# Reading a minibinder's interface with a Phenylobacterium peptidase

The target, a putative peptidase from Phenylobacterium: MTAPVPHSQSLAAPAGDTPDGVDLDQDGRTDLAWPQTLGQRGEDAYGSGAFGASRDGGRRRHNGLDLVAPVGAPIRAPISGIVTRVGQAYAGEPELQFVEITSPTTRYSARVFYVGSSRAPGAQVTAGEIIGRAQDLGRRYASGMTNHVHVEFANHRGAVLDPLAVLPASPRSADT

The starting design, a 64-residue minibinder: QYSKKTQKRIYKRFVKHMIKKYGPGNFSKNDDKFWEDFDKFYEFVIANGGDDDDEDDEEFFKNL

This is the structural model for those sequences.
């Protein structure tokens, strides 16, 4: 098939010191950005925010990376692409949402949870653009959880990826 | 090799149709089938008059 398929590159593209992110498809533009740069959620009363951390007593693992985000903090697109879904993080809880963005050039998708989206499905976004604001996890959890957003990446087959292996090694500072 | 700009425009059109056909979030997860369907749609669009003519799109998605 002579399809006009975009070229994809390895997730392990060389760690370069790029000011605005990583250019995985070598088109001269950054395709990846940190959704928030206030730090990763560490250990708190509800566990660790790290990718792969144990959940539910070891029955499952954390499928993403948690980034500190005070309620109302601006949240930025982790990947350039089209918003393919705005949904609820938990059934019956419309106040905790996620935004899904899927890239035709890298063929990765990203979901950012606990974000009140300012973008609708079908919208085109560039990595680093504001896509919404952090929501209040205190609506669901008792005290002791650091407010955050949860970021997931998946490759073109839907396999979950470690966000630290995908996101730039030296994130840009961002105003809150 | 097709321009990245053309790929992005046709992808936006593809996603619009997928939302119409299945509803937001009810179509393919990011997987091989989803991208194979996009590649076929891209070829269809290029063969049938390019980015500005969507008259035949409904027939493509009827058979998808």
């Amino acid at each position: 098939m002579t399809a006009p398929v975009p070229h994809s590159q390895s997730l392990a593209a060389p760690a370069g010191d790029t000011p605005d992110g990583v250019d995985l498809d070598q088109d001269g533009r950054t395709d990846l950005a940190w959704p928030q740069t206030l730090g990763q959620r560490g250990e708190d009363a509800y566990g660790s925010g790290a990718f792969g951390a144990s959940r539910d007593g070891g029955r499952r693992r954390h499928n993403g990376l948690d980034l500190v985000a005070p309620v109302g903090a601006p949240i930025r697109a982790p990947i350039s692409g089209i918003v393919t879904r705005v949904g609820q993080a938990y059934a019956g809880e419309p106040e905790l949402q996620f935004v899904e963005i899927t890239s035709p050039t890298t063929r990765y998708s990203a979901r950012v949870f606990y974000v009140g989206s300012s973008r609708a499905p079908g919208a085109q976004v560039t990595a680093g653009e504001i896509i919404g604001r952090a929501q209040d996890l205190g609506r669901r959890y008792a005290s002791g959880m650091t407010n955050h957003v949860h970021v997931e990446f998946a490759n073109h087959r839907g396999a979950v990826l470690d966000p630290l292996a995908v996101l730039p090694a030296s994130p840009r500072s961002a105003d809150t | 090799q097709y321009s990245k700009k053309t790929q992005k425009r046709i992808y936006k059109r593809f996603v619009k149709h997928m939302i119409k056909k299945y509803g937001p979030g009810n179509f393919s997860k990011n997987d091989d089938k989803f991208w194979e369907d996009f590649d076929k749609f891209y070829e269809f669009v290029i063969a049938n008059g390019g980015d500005d003519d969507d008259e035949d799109d409904e027939e493509f998605f009827k058979n998808l």

The site spans strands and loops. The binder's first helix lies against target Ile82, Thr84, Thr102, Pro104 and Pro121. Its connecting loop and second helix reach target Arg107 and the loop from Asn155 to Gly158, while target Asp25, Asp27, Arg29 and Asp31 form a charged patch nearby.

All structures and effects here are computed rather than measured, with each effect drawn from a comparison of predicted interfaces. Each mutant is compared with its parent, the best design so far. Residues belong to the binder unless marked as the target's.

## Gln7His and Tyr11Arg

What follows from histidine in place of Gln7 and arginine in place of Tyr11, both in the first helix?

The pair is expected to hurt greatly. In the parent, Gln7 grazes target Pro4 and Thr105, and Tyr11 rests on target Ile82, Thr102 and Pro104. The mutant cannot be placed reliably. A charge may suit that largely nonpolar patch poorly, but either edit could be responsible.

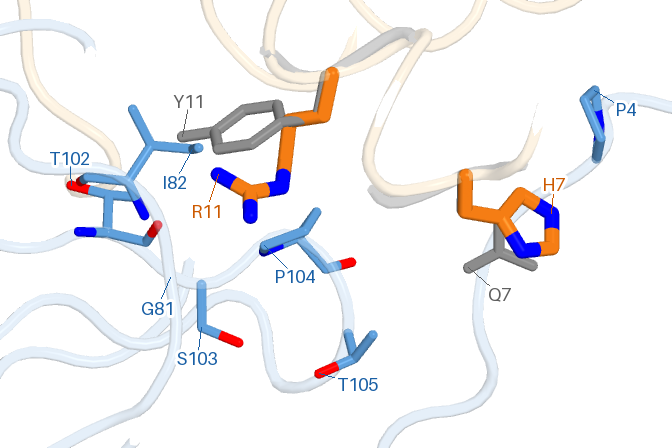
Arg11 and His7 overlaid on the parent's pose near target Pro4, Ile82 and Pro104, with old side chains gray, new ones orange and target residues blue. These views use one predicted model apiece and draw its polar contacts as dashes; some don't hold up in repeat predictions, and the text doesn't count them.

## Gln7Val and Asp39Trp

How does valine in place of Gln7 fare alongside tryptophan in place of Asp39, in the second helix?

This mutant is expected to hurt severely, and its docking is uncertain. Asp39 touches target Val5 and forms a salt bridge with target Arg107, which tryptophan cannot do. Valine also removes the polar amide at position 7, so the blame cannot be divided.

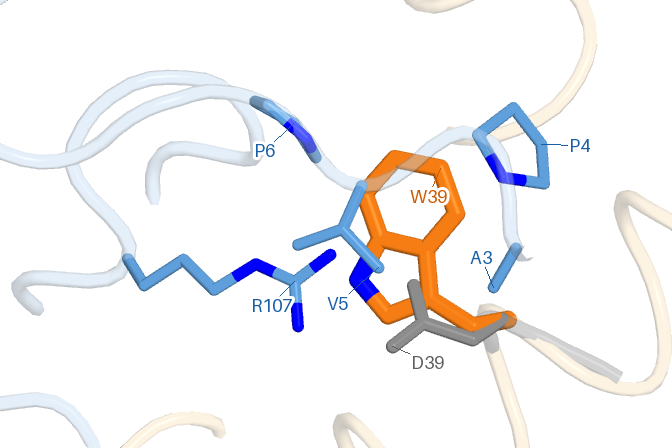
Trp39 overlaid on the parent's pose near target Val5 and Arg107.

## Gln1Ser and Trp35Asp

What about serine in place of Gln1, at the chain's start, with aspartate in place of Trp35, in the second helix?

Together they are expected to hurt badly, leaving no dependable pose. Gln1 has no lasting contact, whereas Trp35 lies against target Pro104, Arg107 and His156. Losing that broad ring is the likelier cause, though it is not tested alone.

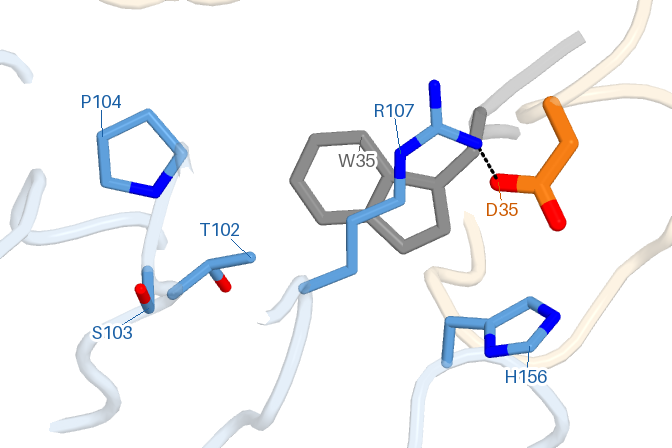
Aspartate in place of Trp35, with target Pro104, Arg107 and His156.

## Gln7Arg

What does arginine in place of Gln7 do by itself?

It is expected to hurt greatly. Gln7 only brushes target Pro4 and Thr105, yet the mutant has no convincing placement. Such light contacts do not explain the loss, although added length or charge may be hard to accommodate.

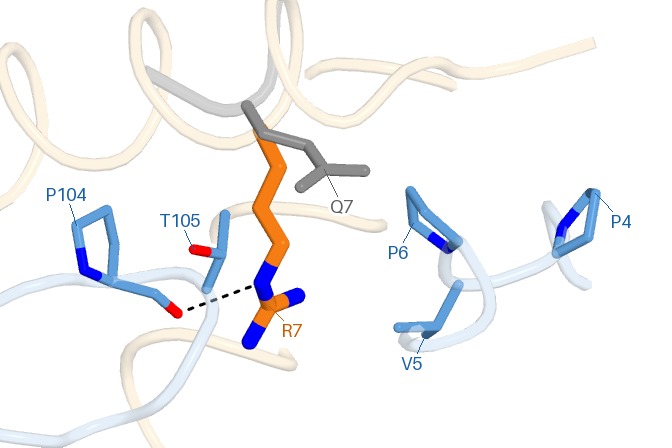
Arginine in place of Gln7, with target Pro4, Pro104 and Thr105.

## Lys4Thr

Does threonine in place of Lys4, early in the first helix, matter?

It is expected to make little difference, and the parent stays. Lys4 skims target Asp25 and Thr105, while threonine settles against that aspartate, apparently trading one modest contact for another.

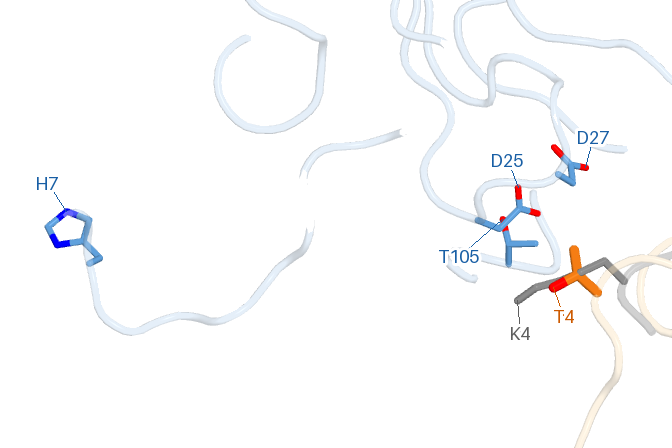
Threonine in place of Lys4, with target Asp25, Asp27 and Thr105.

## Asn30Leu and Asp39Asn

What comes of leucine in place of Asn30, in the connecting loop, with asparagine in place of Asp39?

The combination is expected to hurt, and its pose is unresolved. Asn30 hydrogen-bonds to the backbone of target Arg107 and Asn155, which a leucine side chain cannot do. Asn39 lacks the charge for a salt bridge with target Arg107. Either loss may contribute.

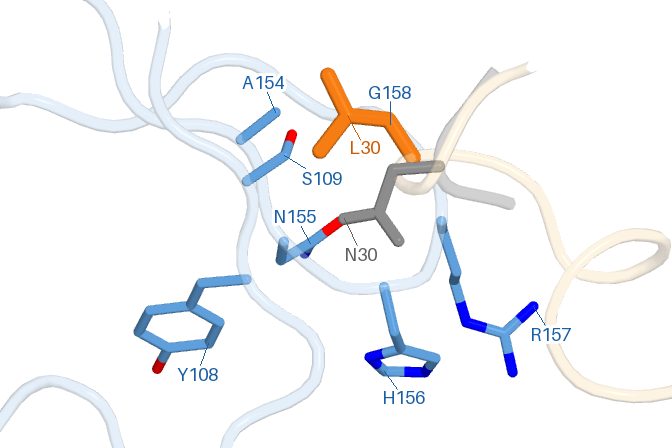
Leu30 overlaid on the parent's pose near target Ser109, Asn155 and Gly158.

## Lys4Asp and Gln7Trp

How does the first helix take aspartate in place of Lys4 and tryptophan in place of Gln7?

These edits are expected to hurt sharply. Both original residues touch the target only lightly, but no trustworthy pose remains. Aspartate may be repelled by target Asp25 and Asp27, and tryptophan may crowd target Thr105.

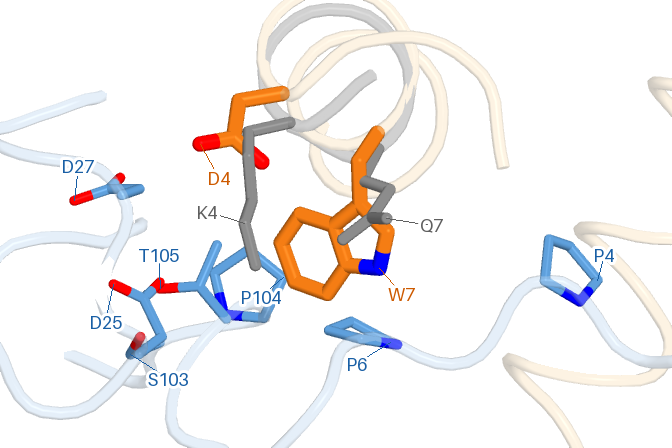
Trp7 and Asp4 overlaid on the parent's pose near target Asp25, Asp27 and Thr105.

## Asn30Lys

What is the effect of lysine in place of Asn30 alone?

Lysine is expected to hurt. The hydrogen bonds of Asn30 give way to glancing contact with target Arg157 and Gly158. Binder Asp31 also loses its backbone bond to target His156, and Asp32 its packing against target Arg157, suggesting that Asn30 helps position this stretch in this parent.

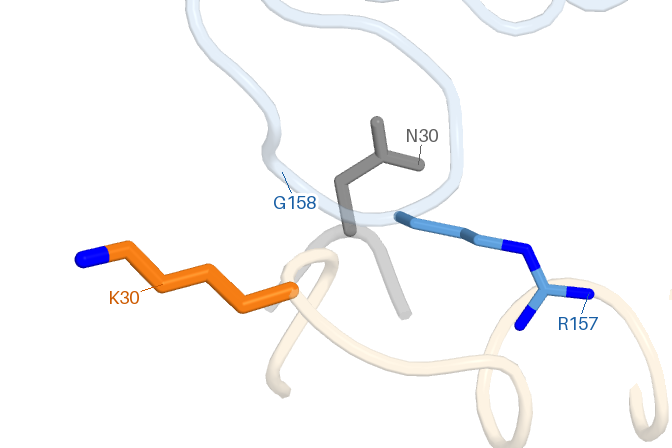
Lysine in place of Asn30 near target Arg157 and Gly158, with the parent overlaid on the mutant's pose.

## Tyr11His and Tyr42Val

What happens with histidine in place of Tyr11 and valine in place of Tyr42, one in each helix?

The two are expected to hurt a great deal, and the binder's position becomes uncertain. Tyr11 covers the patch around target Ile82, and Tyr42 meets target Pro4. Histidine may be too polar, valine too short, or both.

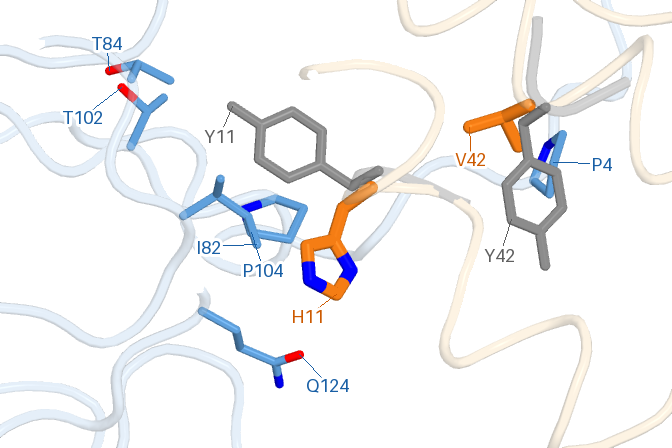
His11 and Val42 overlaid on the parent's pose near target Pro4, Ile82 and Pro104.

## Lys8Glu and Asp32Glu

How does glutamate fare in place of both Lys8, in the first helix, and Asp32, in the second?

The pair is expected to help, and this mutant becomes the parent. Lys8 makes only faint contacts, whereas Glu8 forms a salt bridge with target Arg29, and Lys4 gains bridges to target Asp27 and Asp31. Glu32 still touches target Arg157, here without the earlier salt bridge. Better charge matching around Glu8 is a plausible explanation, though neither edit is isolated.

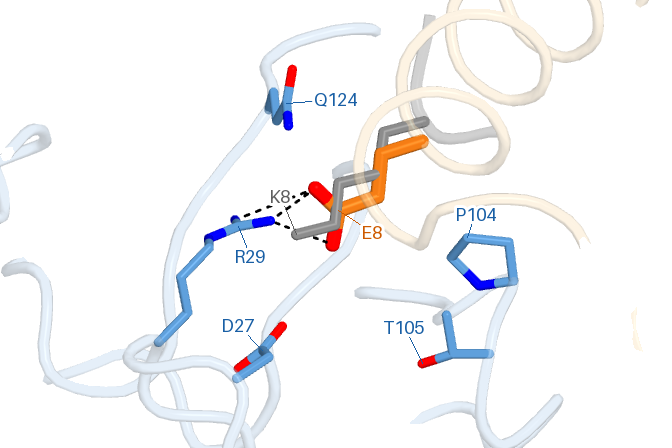
Glutamate in place of Lys8, with target Asp27, Arg29 and Gln124.

## Ile19Ala and Gly25Leu

What results from alanine in place of Ile19, late in the first helix, and leucine in place of Gly25, in the loop?

They are expected to hurt. Alanine loses the contact Ile19 makes with target Pro121, and the backbone hydrogen bond at position 25 shifts from target Thr84 to Arg85. Lost packing or a less flexible loop could account for it.

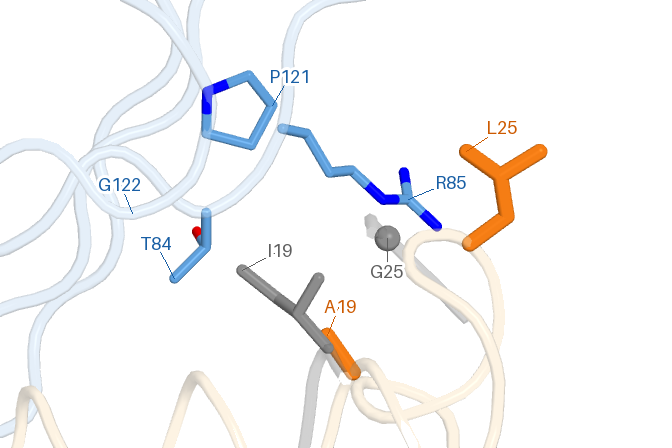
Leucine in place of Gly25 and alanine in place of Ile19, with target Thr84, Arg85 and Pro121.

## Lys4Asn and Asp39Pro

Where do asparagine in place of Lys4 and proline in place of Asp39 leave the design?

The edits are expected to hurt heavily, with no reliable pose emerging. Lys4 now pairs with target Asp25, Asp27 and Asp31, and Asp39 with target Arg107. Both binder charges disappear, and proline may also distort the second helix.

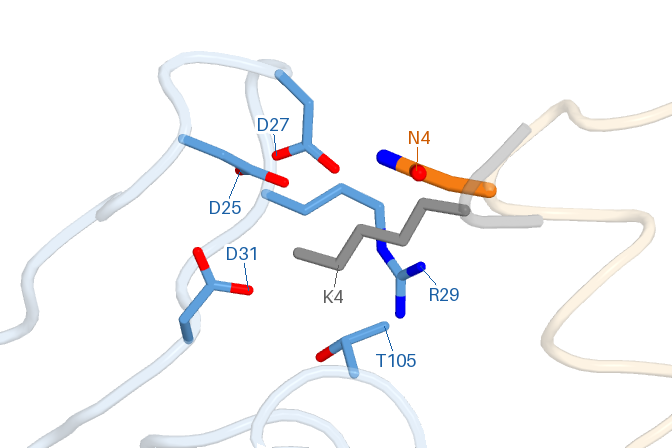
Asn4 overlaid on the parent's pose near target Asp25, Asp27 and Asp31.

## Pro24Tyr and Phe38Ile

What about tyrosine in place of Pro24, in the loop, with isoleucine in place of Phe38, in the second helix?

This pairing is expected to hurt greatly. Pro24 sits against target Pro121 and Phe38 against target Pro104, but the mutant's docking is unclear. The loop may lose its shape, or isoleucine may fail to fill the ring's space.

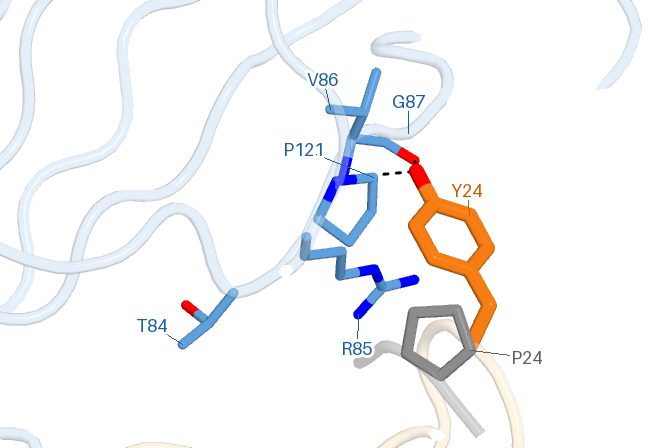
Tyrosine in place of Pro24, with target Thr84, Arg85 and Pro121.

## Tyr11Met

What does methionine in place of Tyr11 do?

It is expected to help greatly and is carried forward. Met11 keeps the packing against target Ile82 and Pro104, while Glu8 gains contact with target Gly81 and Pro104 and a hydrogen bond to target Gln124. Some loop contacts with target Thr84 and Pro121 vanish. A slimmer, flexible nonpolar side chain may let the first helix seat better.

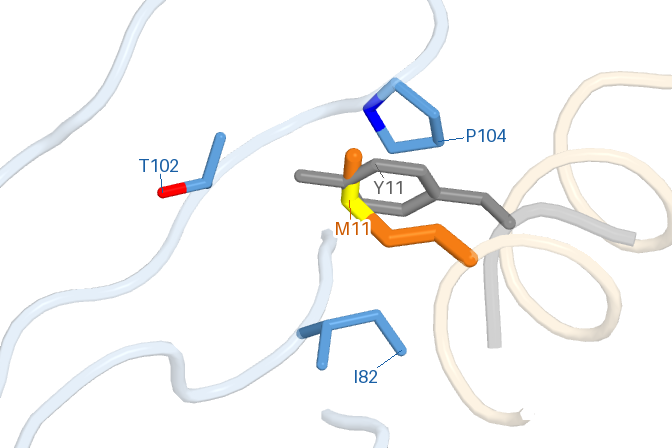
Methionine in place of Tyr11, with target Ile82, Thr102 and Pro104.

## Met11Ser and Trp35Gln

How do serine in place of Met11 and glutamine in place of Trp35 perform?

They are expected to hurt severely, and no clear pose survives. Met11 covers target Ile82 and Pro104, and Trp35 covers target Thr102, Arg107 and His156. Smaller polar residues probably strip packing from both helices.

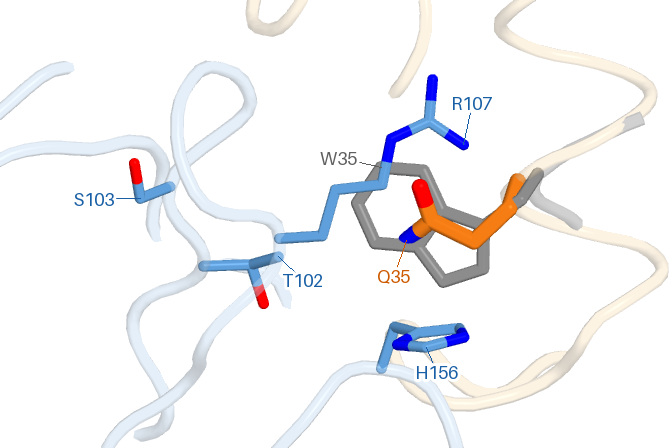
Gln35 overlaid on the parent's pose near target Thr102, Arg107 and His156.

## Arg9Lys

Does lysine in place of Arg9, in the first helix, change anything?

The edit is expected to be roughly neutral and is not kept. Both side chains are positive and only graze target Gln124. Gly25 loses a backbone hydrogen bond to target Arg85 at no evident cost.

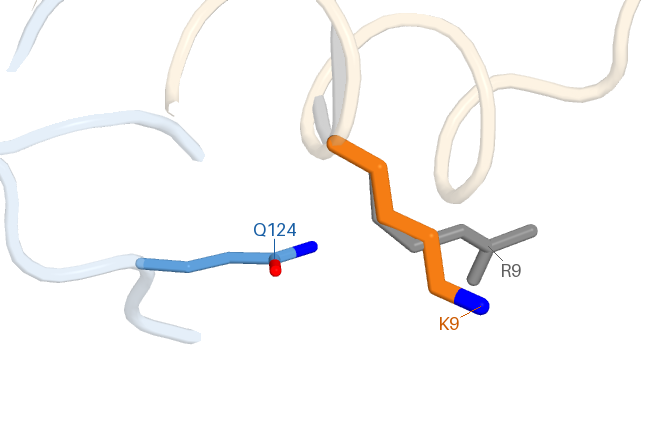
Lysine in place of Arg9, with target Gln124.

## Gln7Lys and Ile19Lys

What follows from lysine in place of both Gln7 and Ile19?

The double edit is expected to hurt badly. Position 7 still meets target Pro104, and position 19 still meets target Pro121, even adding a hydrogen bond to its backbone. Lys12 loses contact with target Ile82, but the contacts hardly explain so large an effect. Added positive charge may play a part.

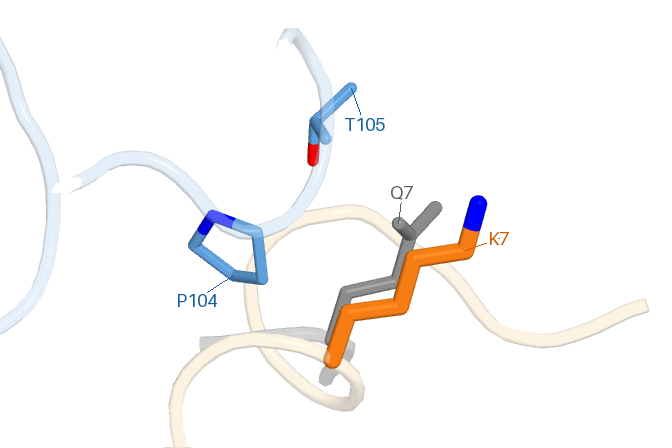
Lysine in place of Gln7, with target Pro104 and Thr105.

## Asn30Asp and Asp31Lys

What do aspartate in place of Asn30 and lysine in place of binder Asp31 do where the second helix begins?

Together they are expected to help, and both pass into the parent. Position 30 gives up its hydrogen bond to target Gly158. Position 31, previously without steady contact, now forms a salt bridge with target Glu100 and lies against target Arg157 and Gly158, while Ser28 gains hydrogen bonds to target Arg85 and Glu100. These gains seem to outweigh placing Lys31 near the positive target Arg85.

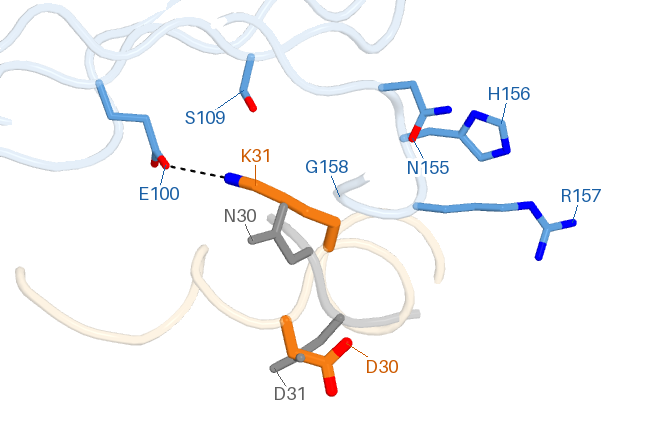
Lysine in place of Asp31 and aspartate in place of Asn30, with target Glu100, Arg157 and Gly158.

## Ile19His

How does histidine in place of Ile19 compare?

Histidine is expected to hurt. It still touches target Pro121, and Val15 gains contact with target Thr84 and Gly122, but Lys12 loses its packing against target Ile82. A polar ring may fit the proline less well than isoleucine does.

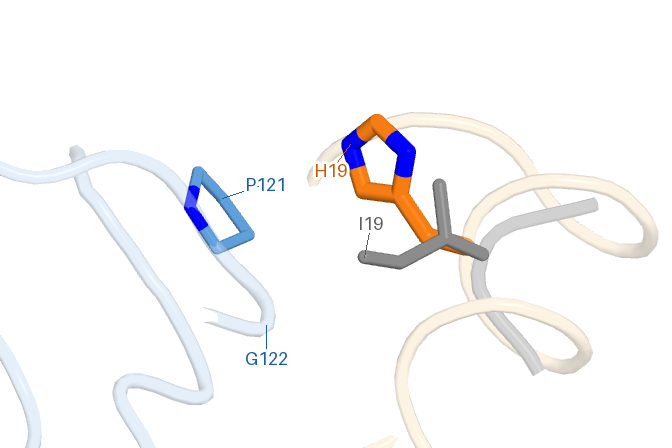
Histidine in place of Ile19, with target Pro121 and Gly122.

## What this target wants from a binder

The best design overall: QYSKKTQERIMKRFVKHMIKKYGPGNFSKDKEKFWEDFDKFYEFVIANGGDDDDEDDEEFFKNL

It carries Glu8, Met11, Asp30, Lys31 and Glu32. Together these edits are expected to help greatly relative to the start, and the interface is predicted with confidence.

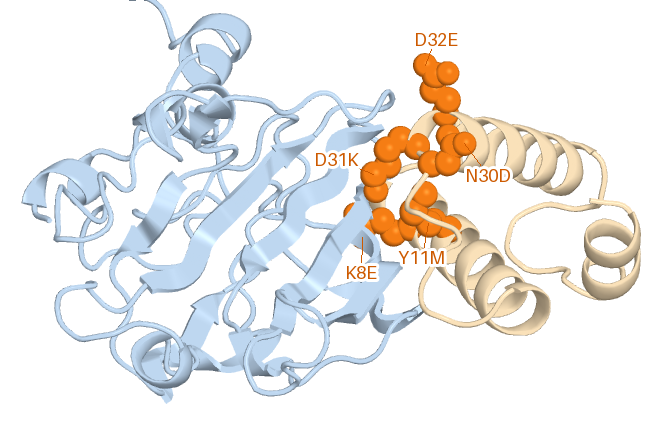
The whole final complex, with the target pale blue, the binder pale orange and side chains that differ from the start as orange spheres.

The predictions favor a nonpolar center over target Ile82, Thr102 and Pro104, supplied by Met11, Val15, Phe34, Trp35 and Phe38, with Ile19 against target Pro121. Methionine at position 11 is the only edit expected to help on its own evidence.

Around that center they favor matched charges: Lys4 by the target's aspartate patch, Glu8 by target Arg29, Lys31 by target Glu100, Asp39 by target Arg107, and Glu32 by target Arg157, a salt bridge present again in the final model. Support for these comes from paired edits.

They also favor keeping Gln7, since every mutant that replaces it is expected to hurt greatly, although only arginine is tested alone. Mostly on the evidence of pairs, they disfavor arginine, histidine or serine at position 11, smaller polar residues at 35, alanine, lysine or histidine at 19, and losing the negative charge at 39.